# Mutations in a minibinder designed against bacterial APH

Target, APH: MANNLQLVKSEIGISEQLETRYRKWLDNDVLWADFTQFIHGDLYAGHVLASKDGAVSGVIDWSTAHIDDPAIDFAGHVTLFGEESLKTLIIEYEKLGGKVWNKLYEQTLERAAASPLMYGLFALETQNESLIVGAKAQLGVI

Starting binder, 64 residues: SAEEMKKAARQLLLLILARLKAYGFDFDEDDIKKIWKQIVKAAVKYDPGFDEEDFELDDDFKAN

Folding the sequences together gives this model.
């Protein structure tokens, strides 16, 4: 993550405010789980599909599925439904037998705030100029 | 290993089910199996050393 932050800073740029937040987050060891999980990697509400009758039609866009920090797949929920709903989601996940840690909530908030950083990394990996311009806007450069 | 990956993949199933509940959707055993098949395909694509047949869903998962 620290190398990735430096890469985005050097190749795209980042506002001082966001850089300070991300460096504080990366240095805060107590937030991070001591385990990883298989994750979707881009699990926002639009990728969780349902039919008009309430039946689930499928989950889409699996291209970023990998082993990583489980908080990544909670972050998309926060953006649309807010922090109180995130608390409820974590409770329901644990009730179903999901593995949690005591800082999952706080780590998820930092993951949601790091979305501009992850977008910048994706833009650089794909070498897509349109995505790089979008990343500059999200990272507060333009 | 296949066992470790299956455990990791089961956690993703549980998260998706929790998110569907949060969205107000009902689901049944067929819906759970459909989602699980999608997870397994993604896991095999991520690490082709696995076989889809190694990921049979067992009795530990229930729709609640």
């Amino acid at each position: 993550m620290a190398n990735n932050l430096q890469l985005v800073k050097s190749e795209i740029g980042i506002s001082e405010q966001l850089e300070t937040r991300y460096r504080k987050w990366l240095d805060n060891d107590v937030l991070w789980a001591d385990f990883t999980q298989f994750i979707h990697g881009d699990l926002y509400a639009g990728h969780v599909l349902a039919s008009k009758d309430g039946a689930v039609s499928g989950v889409i866009d699996w291209s970023t599925a990998h082993i990583d920090d489980p908080a990544i797949d909670f972050a998309g929920h926060v953006t649309l439904f807010g922090e109180e709903s995130l608390k409820t989601l974590i409770i329901e996940y644990e009730k179903l037998g999901g593995k949690v840690w005591n800082k999952l909530y706080e780590q998820t908030l930092e993951r949601a705030a790091a979305s501009p950083l992850m977008y910048g990394l994706f833009a650089l990996e794909t070498q897509n100029e349109s995505l790089i311009v979008g990343a500059k806007a999200q990272l507060g450069v333009i | 290993s296949a066992e470790e990956m299956k455990k990791a993949a089961r956690q993703l199933l549980l998260l998706i089910l929790a998110r569907l509940k949060a969205y107000g959707f009902d689901f049944d055993e067929d819906d759970i199996k459909k989602i699980w098949k999608q997870i397994v395909k993604a896991a095999v694509k991520y690490d082709p050393g696995f076989d889809e047949e190694d990921f049979e869903l067992d009795d530990d998962f229930k729709a609640n």

The site combines target helices (D73 to F81, S85 to L96) with strands and loops bearing F38, L43, G54, V59 and W62. The binder's first helix lies across both regions, its following loop passes target G54, and its second helix meets target F38 and W62. All structures and effects reported here are computational predictions, not measurements. Each mutant is compared with the parent sequence, the best design up to that point.

## 1. M5->E + Y23->F

In the first helix, M5 rests on target F38 and I67, and Y23 on target A45, V48 and F81. Predicted binding is essentially unchanged, so the parent sequence stays. E5 makes no lasting contact, while F23 lies against target H77 and F81. Neither the methionine nor the tyrosine hydroxyl seems essential here.

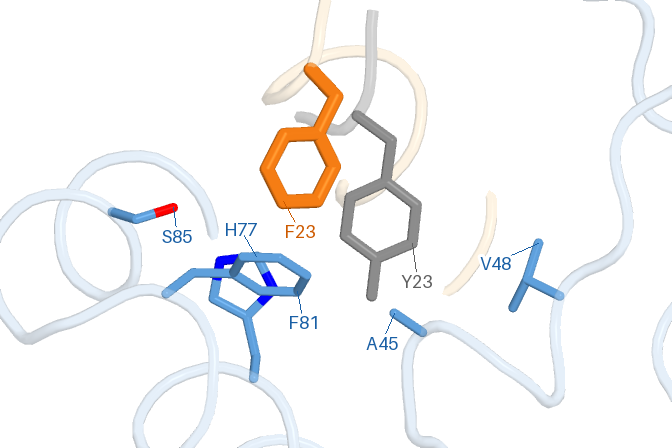
Y23->F near target A45, V48, H77 and F81, with the old side chain gray, the new one orange and target residues blue. These views use one predicted model apiece and draw its polar contacts as dashes; the discussion ignores those that don't recur across predictions.

## 2. L15->K

Binder L15, midway along the first helix, touches target D73, F74 and Y93. The mutation leaves predicted binding about the same and is dropped. K15 keeps those contacts, forms a salt bridge with D73 and hydrogen-bonds to the target P70 backbone. These bonds may only repay the cost of burying a charge.

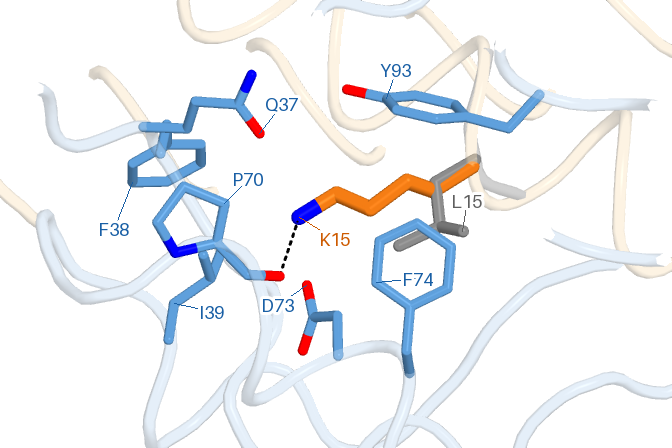
L15->K with target P70, D73, F74 and Y93.

## 3. D26->N

Loop residue D26 grazes target G54, A55 and V56. Predicted binding is effectively unchanged, and aspartate stays. N26 is equally peripheral, suggesting that removing the charge alone matters little.

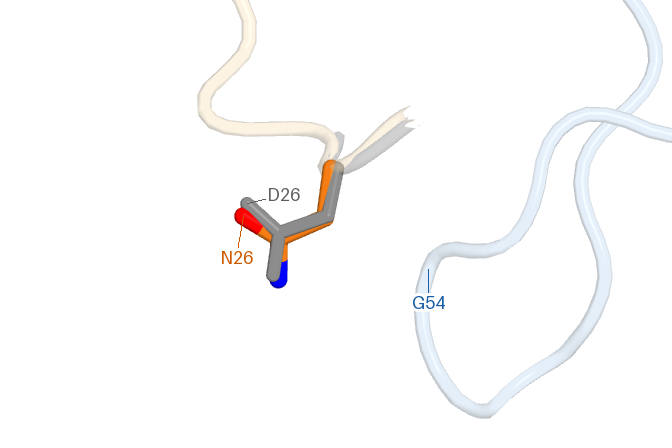
D26->N beside target G54.

## 4. R19->L + F25->L

First-helix R19 touches target L43, H77 and L89 and hydrogen-bonds to the L43 and D73 backbones. Loop residue F25 covers target A50 and G54. Predicted binding improves, and this mutant becomes the parent sequence.

Both leucines keep the earlier packing partners, although the arginine's hydrogen bonds are gone. Binder Y23 and D26 gain hydrogen bonds to the backbones of target A45 and G54, respectively. Leucine plausibly suits the largely nonpolar surroundings of position 19, but the two mutations cannot be credited separately.

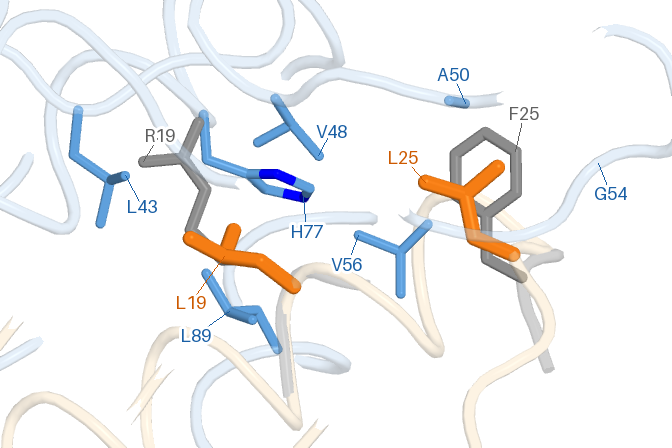
R19->L + F25->L with target L43, A50, G54, H77 and L89.

## 5. A8->G

A8, early in the first helix, sits against target Q37 and F38. There is no appreciable change in predicted binding, and glycine is not kept. G8 scarcely reaches either residue, so the alanine methyl probably contributes little.

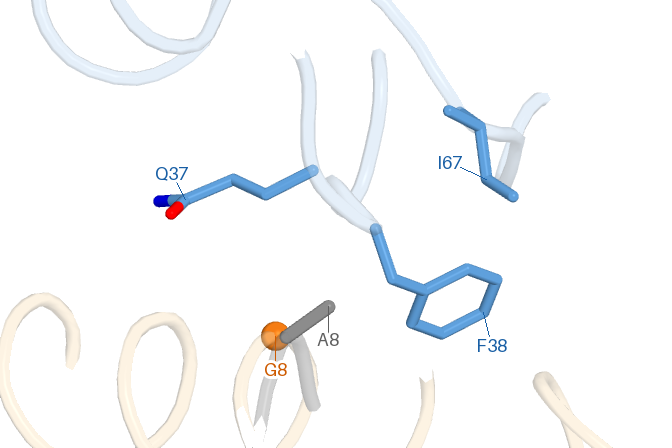
A8->G near target Q37, F38 and I67.

## 6. I16->T + L25->F

First-helix I16 contacts target V59 and W62, and loop residue L25 contacts target A50 and G54. Predicted binding falls sharply, and the pair is rejected. T16 only brushes target L43 and V59. F25 keeps the same partners, but the hydrogen bonds to target A45 and G54 disappear. A smaller, polar residue at 16 may underfill a hydrophobic patch, and the larger ring may also shift the loop.

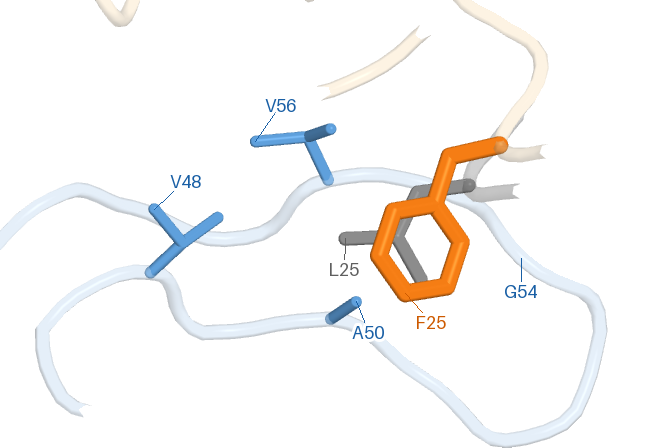
L25->F with target V48, A50, G54 and V56.

## 7. K34->L

K34, in the second helix, has no persistent target contact in the parent sequence. With leucine, predicted binding is about the same, so lysine remains. L34 reaches target S57, possibly offset by the loss of binder D26's bond to target G54 and binder D31's contact with target V56.

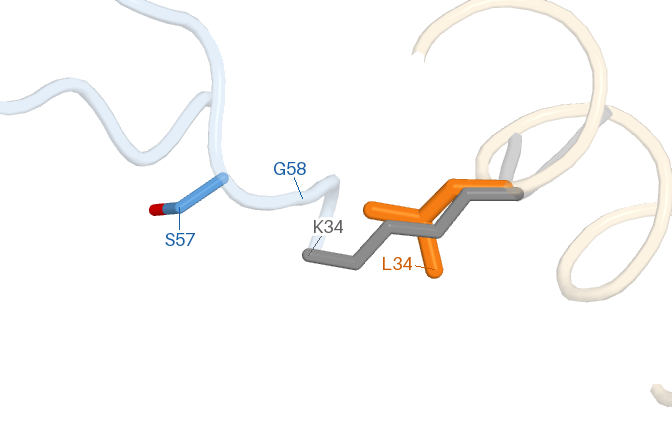
K34->L near target S57 and G58.

## 8. Q38->N + I39->Q

Second-helix Q38 hydrogen-bonds to the target V59 backbone and touches V59 and W62. Binder I39 lies on target F38 and W62. A large reduction in predicted binding follows, and neither mutation is kept. Both new residues touch only W62. Asparagine is probably too short for the backbone bond, and glutamine may be too polar for the aromatic patch, though their shares of the loss are unresolved.

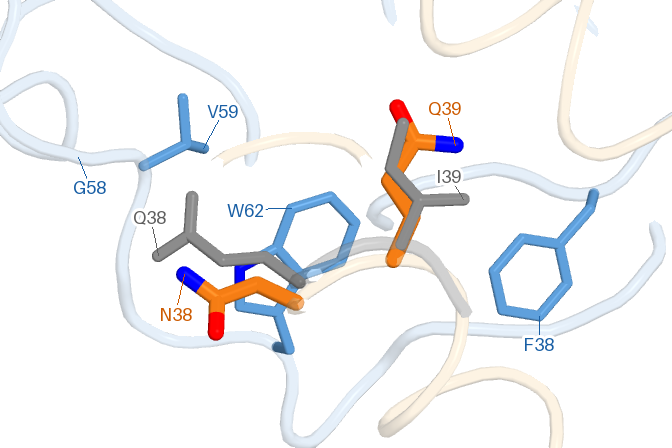
Q38->N + I39->Q with target F38, V59 and W62.

## 9. Q38->R + A42->P

Binder Q38 bonds to the target V59 backbone, and A42, one turn later, fits against target F38 and W62. Predicted binding is greatly reduced, leaving the parent sequence in place. Neither new residue holds a steady contact, and binder L12 loses target I39 and H40. Proline lacks the amide hydrogen a helix needs and may distort this segment, although arginine could also contribute.

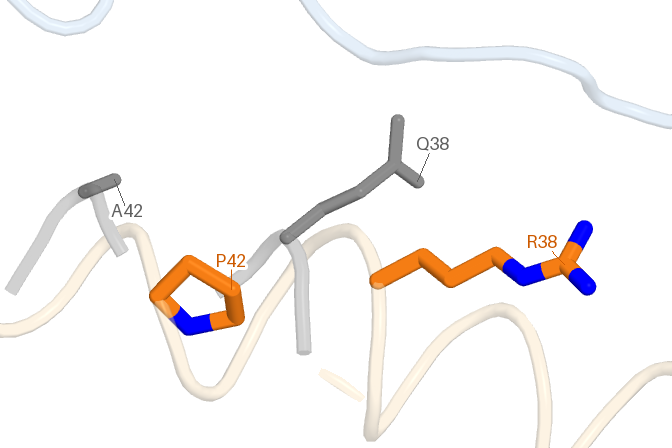
Q38->R + A42->P, with the old binder overlaid on the new pose.

## 10. A22->L

A22, late in the first helix, only skims target H77. Leucine improves predicted binding and is carried forward. L22 reaches target T88, L89 and E92, so the likely benefit is covering helix surface that alanine is too small to reach.

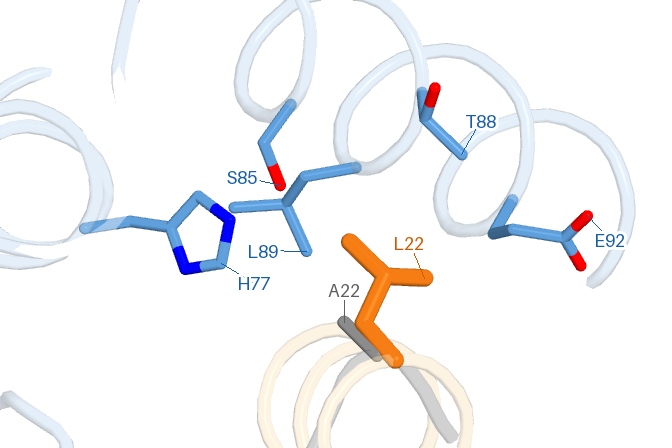
A22->L with target H77, T88, L89 and E92.

## 11. Q11->W + I16->F

In the first helix, Q11 touches target Q37 and G98 and hydrogen-bonds to Y93 and the K99 backbone. Binder I16 contacts target L43 and V59. Predicted binding is reduced, and the mutant is discarded. W11 lies against target F35, Q37, G98 and K99 but makes neither hydrogen bond, while F16 adds target W62. The extra aromatic packing apparently fails to offset lost bonds or crowding.

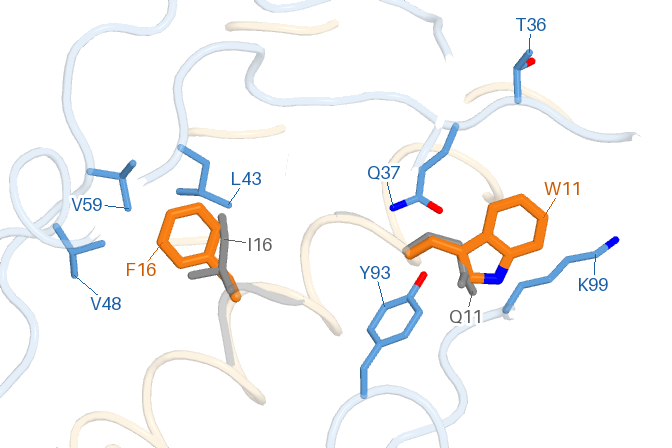
Q11->W + I16->F with target Q37, L43, V59, Y93 and K99.

## 12. A8->K

In the current parent sequence, binder A8 touches only target Q37. This mutant shows improved predicted binding and replaces it. K8 hydrogen-bonds to the side chain and backbone of target T36 and rests along Q37 and I67. Binder K34 also gains a bond to the target S57 backbone. Lysine probably helps by reaching polar partners inaccessible to alanine or glycine.

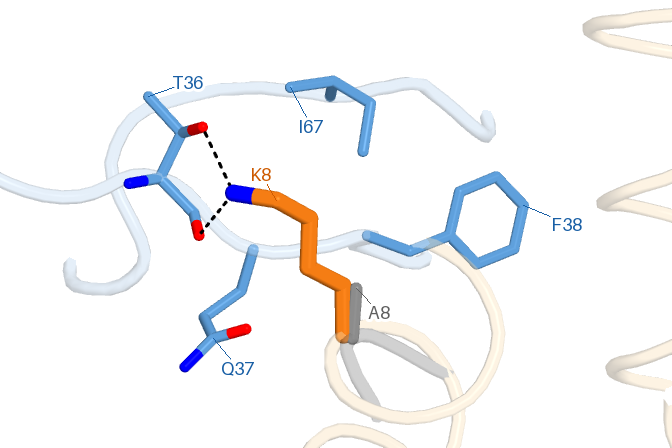
A8->K with target T36, Q37 and I67.

## 13. L15->I + A18->I

Binder L15 contacts target L43, D73, F74, L89 and Y93, while nearby A18 faces target E92 and Y93. Predicted binding drops steeply, so both originals stay. I15 retains only F74 and Y93, I18 adds target L89 and L96, and binder L22 loses target T88. Branching near the backbone may shorten the reach at 15, and bulk at 18 may wedge the helices apart.

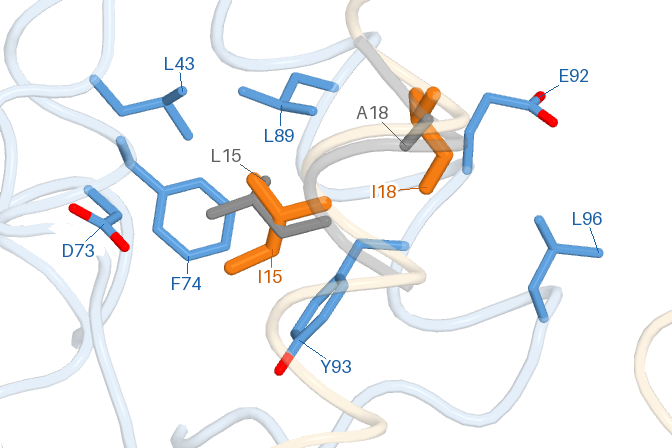
L15->I + A18->I with target L43, D73, F74, L89, E92, Y93 and L96.

## 14. L17->V + A63->K

First-helix L17 makes glancing contact with target L96, and A63, in the binder's tail, has no steady partner. Predicted binding is practically unchanged, and neither mutation is retained. V17 settles against L96, while K63 stays unengaged. Both positions appear peripheral.

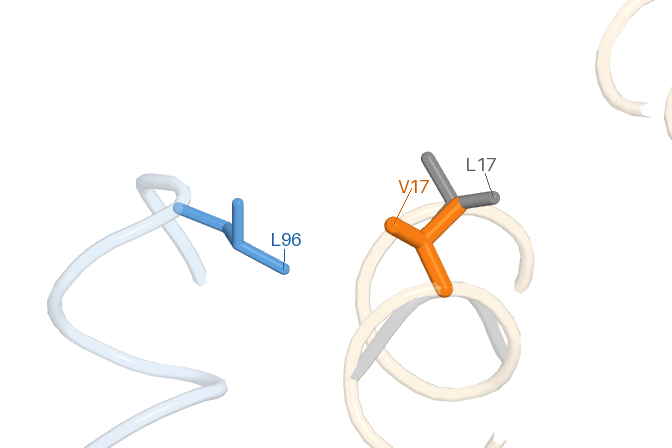
L17->V beside target L96.

## 15. A63->K

The tail mutation is tested alone, again replacing an alanine with no steady target contact. Predicted binding stays about level, and alanine remains. K63 finds no partner, implying that the companion L17->V was also close to neutral.

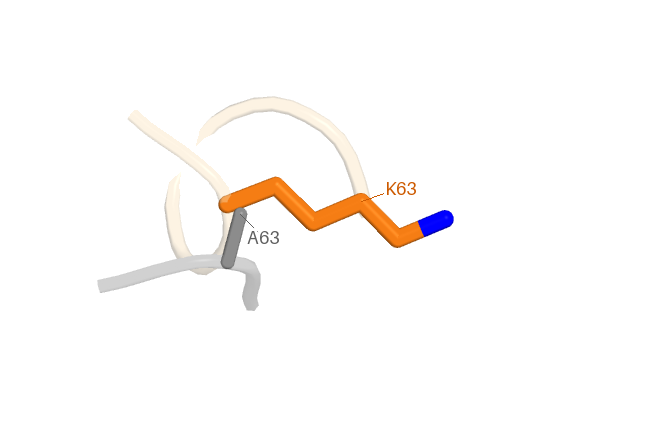
A63->K, with no target residue close enough to draw.

## 16. D26->K + D58->K

Binder D26 forms backbone-to-backbone hydrogen bonds with target G54 and V56, whereas D58, in the tail, has no regular contact. Predicted binding is improved, and both mutations are adopted.

K26 preserves those bonds, adds one to the target D53 backbone and touches A55. K58 remains unengaged, and binder I16 and K34 lose their links to target V59 and S57. Since asparagine at 26 had little effect earlier, lysine's reach is a plausible explanation. A longer-range charge effect involving position 58 cannot be excluded.

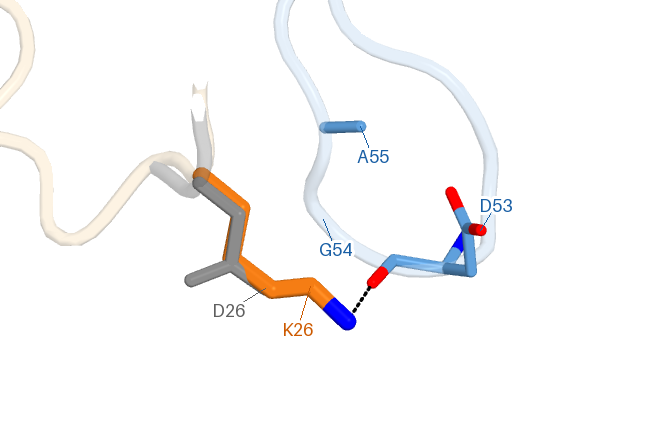
D26->K with target D53, G54 and A55.

## The final design and what the target favors

The best design carries A8->K + R19->L + A22->L + F25->L + D26->K + D58->K. Its predicted binding is greatly improved over the start, and its interface is modelled with confidence.

Final binder: SAEEMKKKARQLLLLILALLKLYGLKFDEDDIKKIWKQIVKAAVKYDPGFDEEDFELKDDFKAN

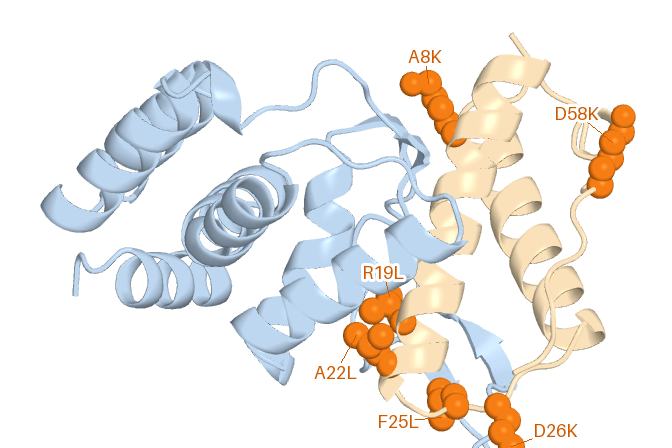
The final complex, with the target pale blue, the binder pale orange and side chains that differ from the start as orange spheres.

The predictions favor a mostly nonpolar face on the binder's first helix. Leucines at 15, 19 and 22 cover target L43, F74, T88 and L89, alongside I16 and a small A18. Binder L12, never mutated, joins I39 and A42 against target F38 and W62, and binder L25 covers target A50 and G54.

Around this core, the predictions favor long polar side chains that reach the target backbone: binder K8 to T36, Q11 to K99, K26 to D53 and Q38 to V59. Binder positions 5, 17, 34 and 63 tolerate the substitutions tried.

Changes to avoid include proline in the second helix, polar residues at binder 16 or 39, isoleucine at 15 and 18, aromatics at 11 and 16, and replacement of binder Q38. Each was tested only as part of a pair, so its individual predicted cost remains uncertain.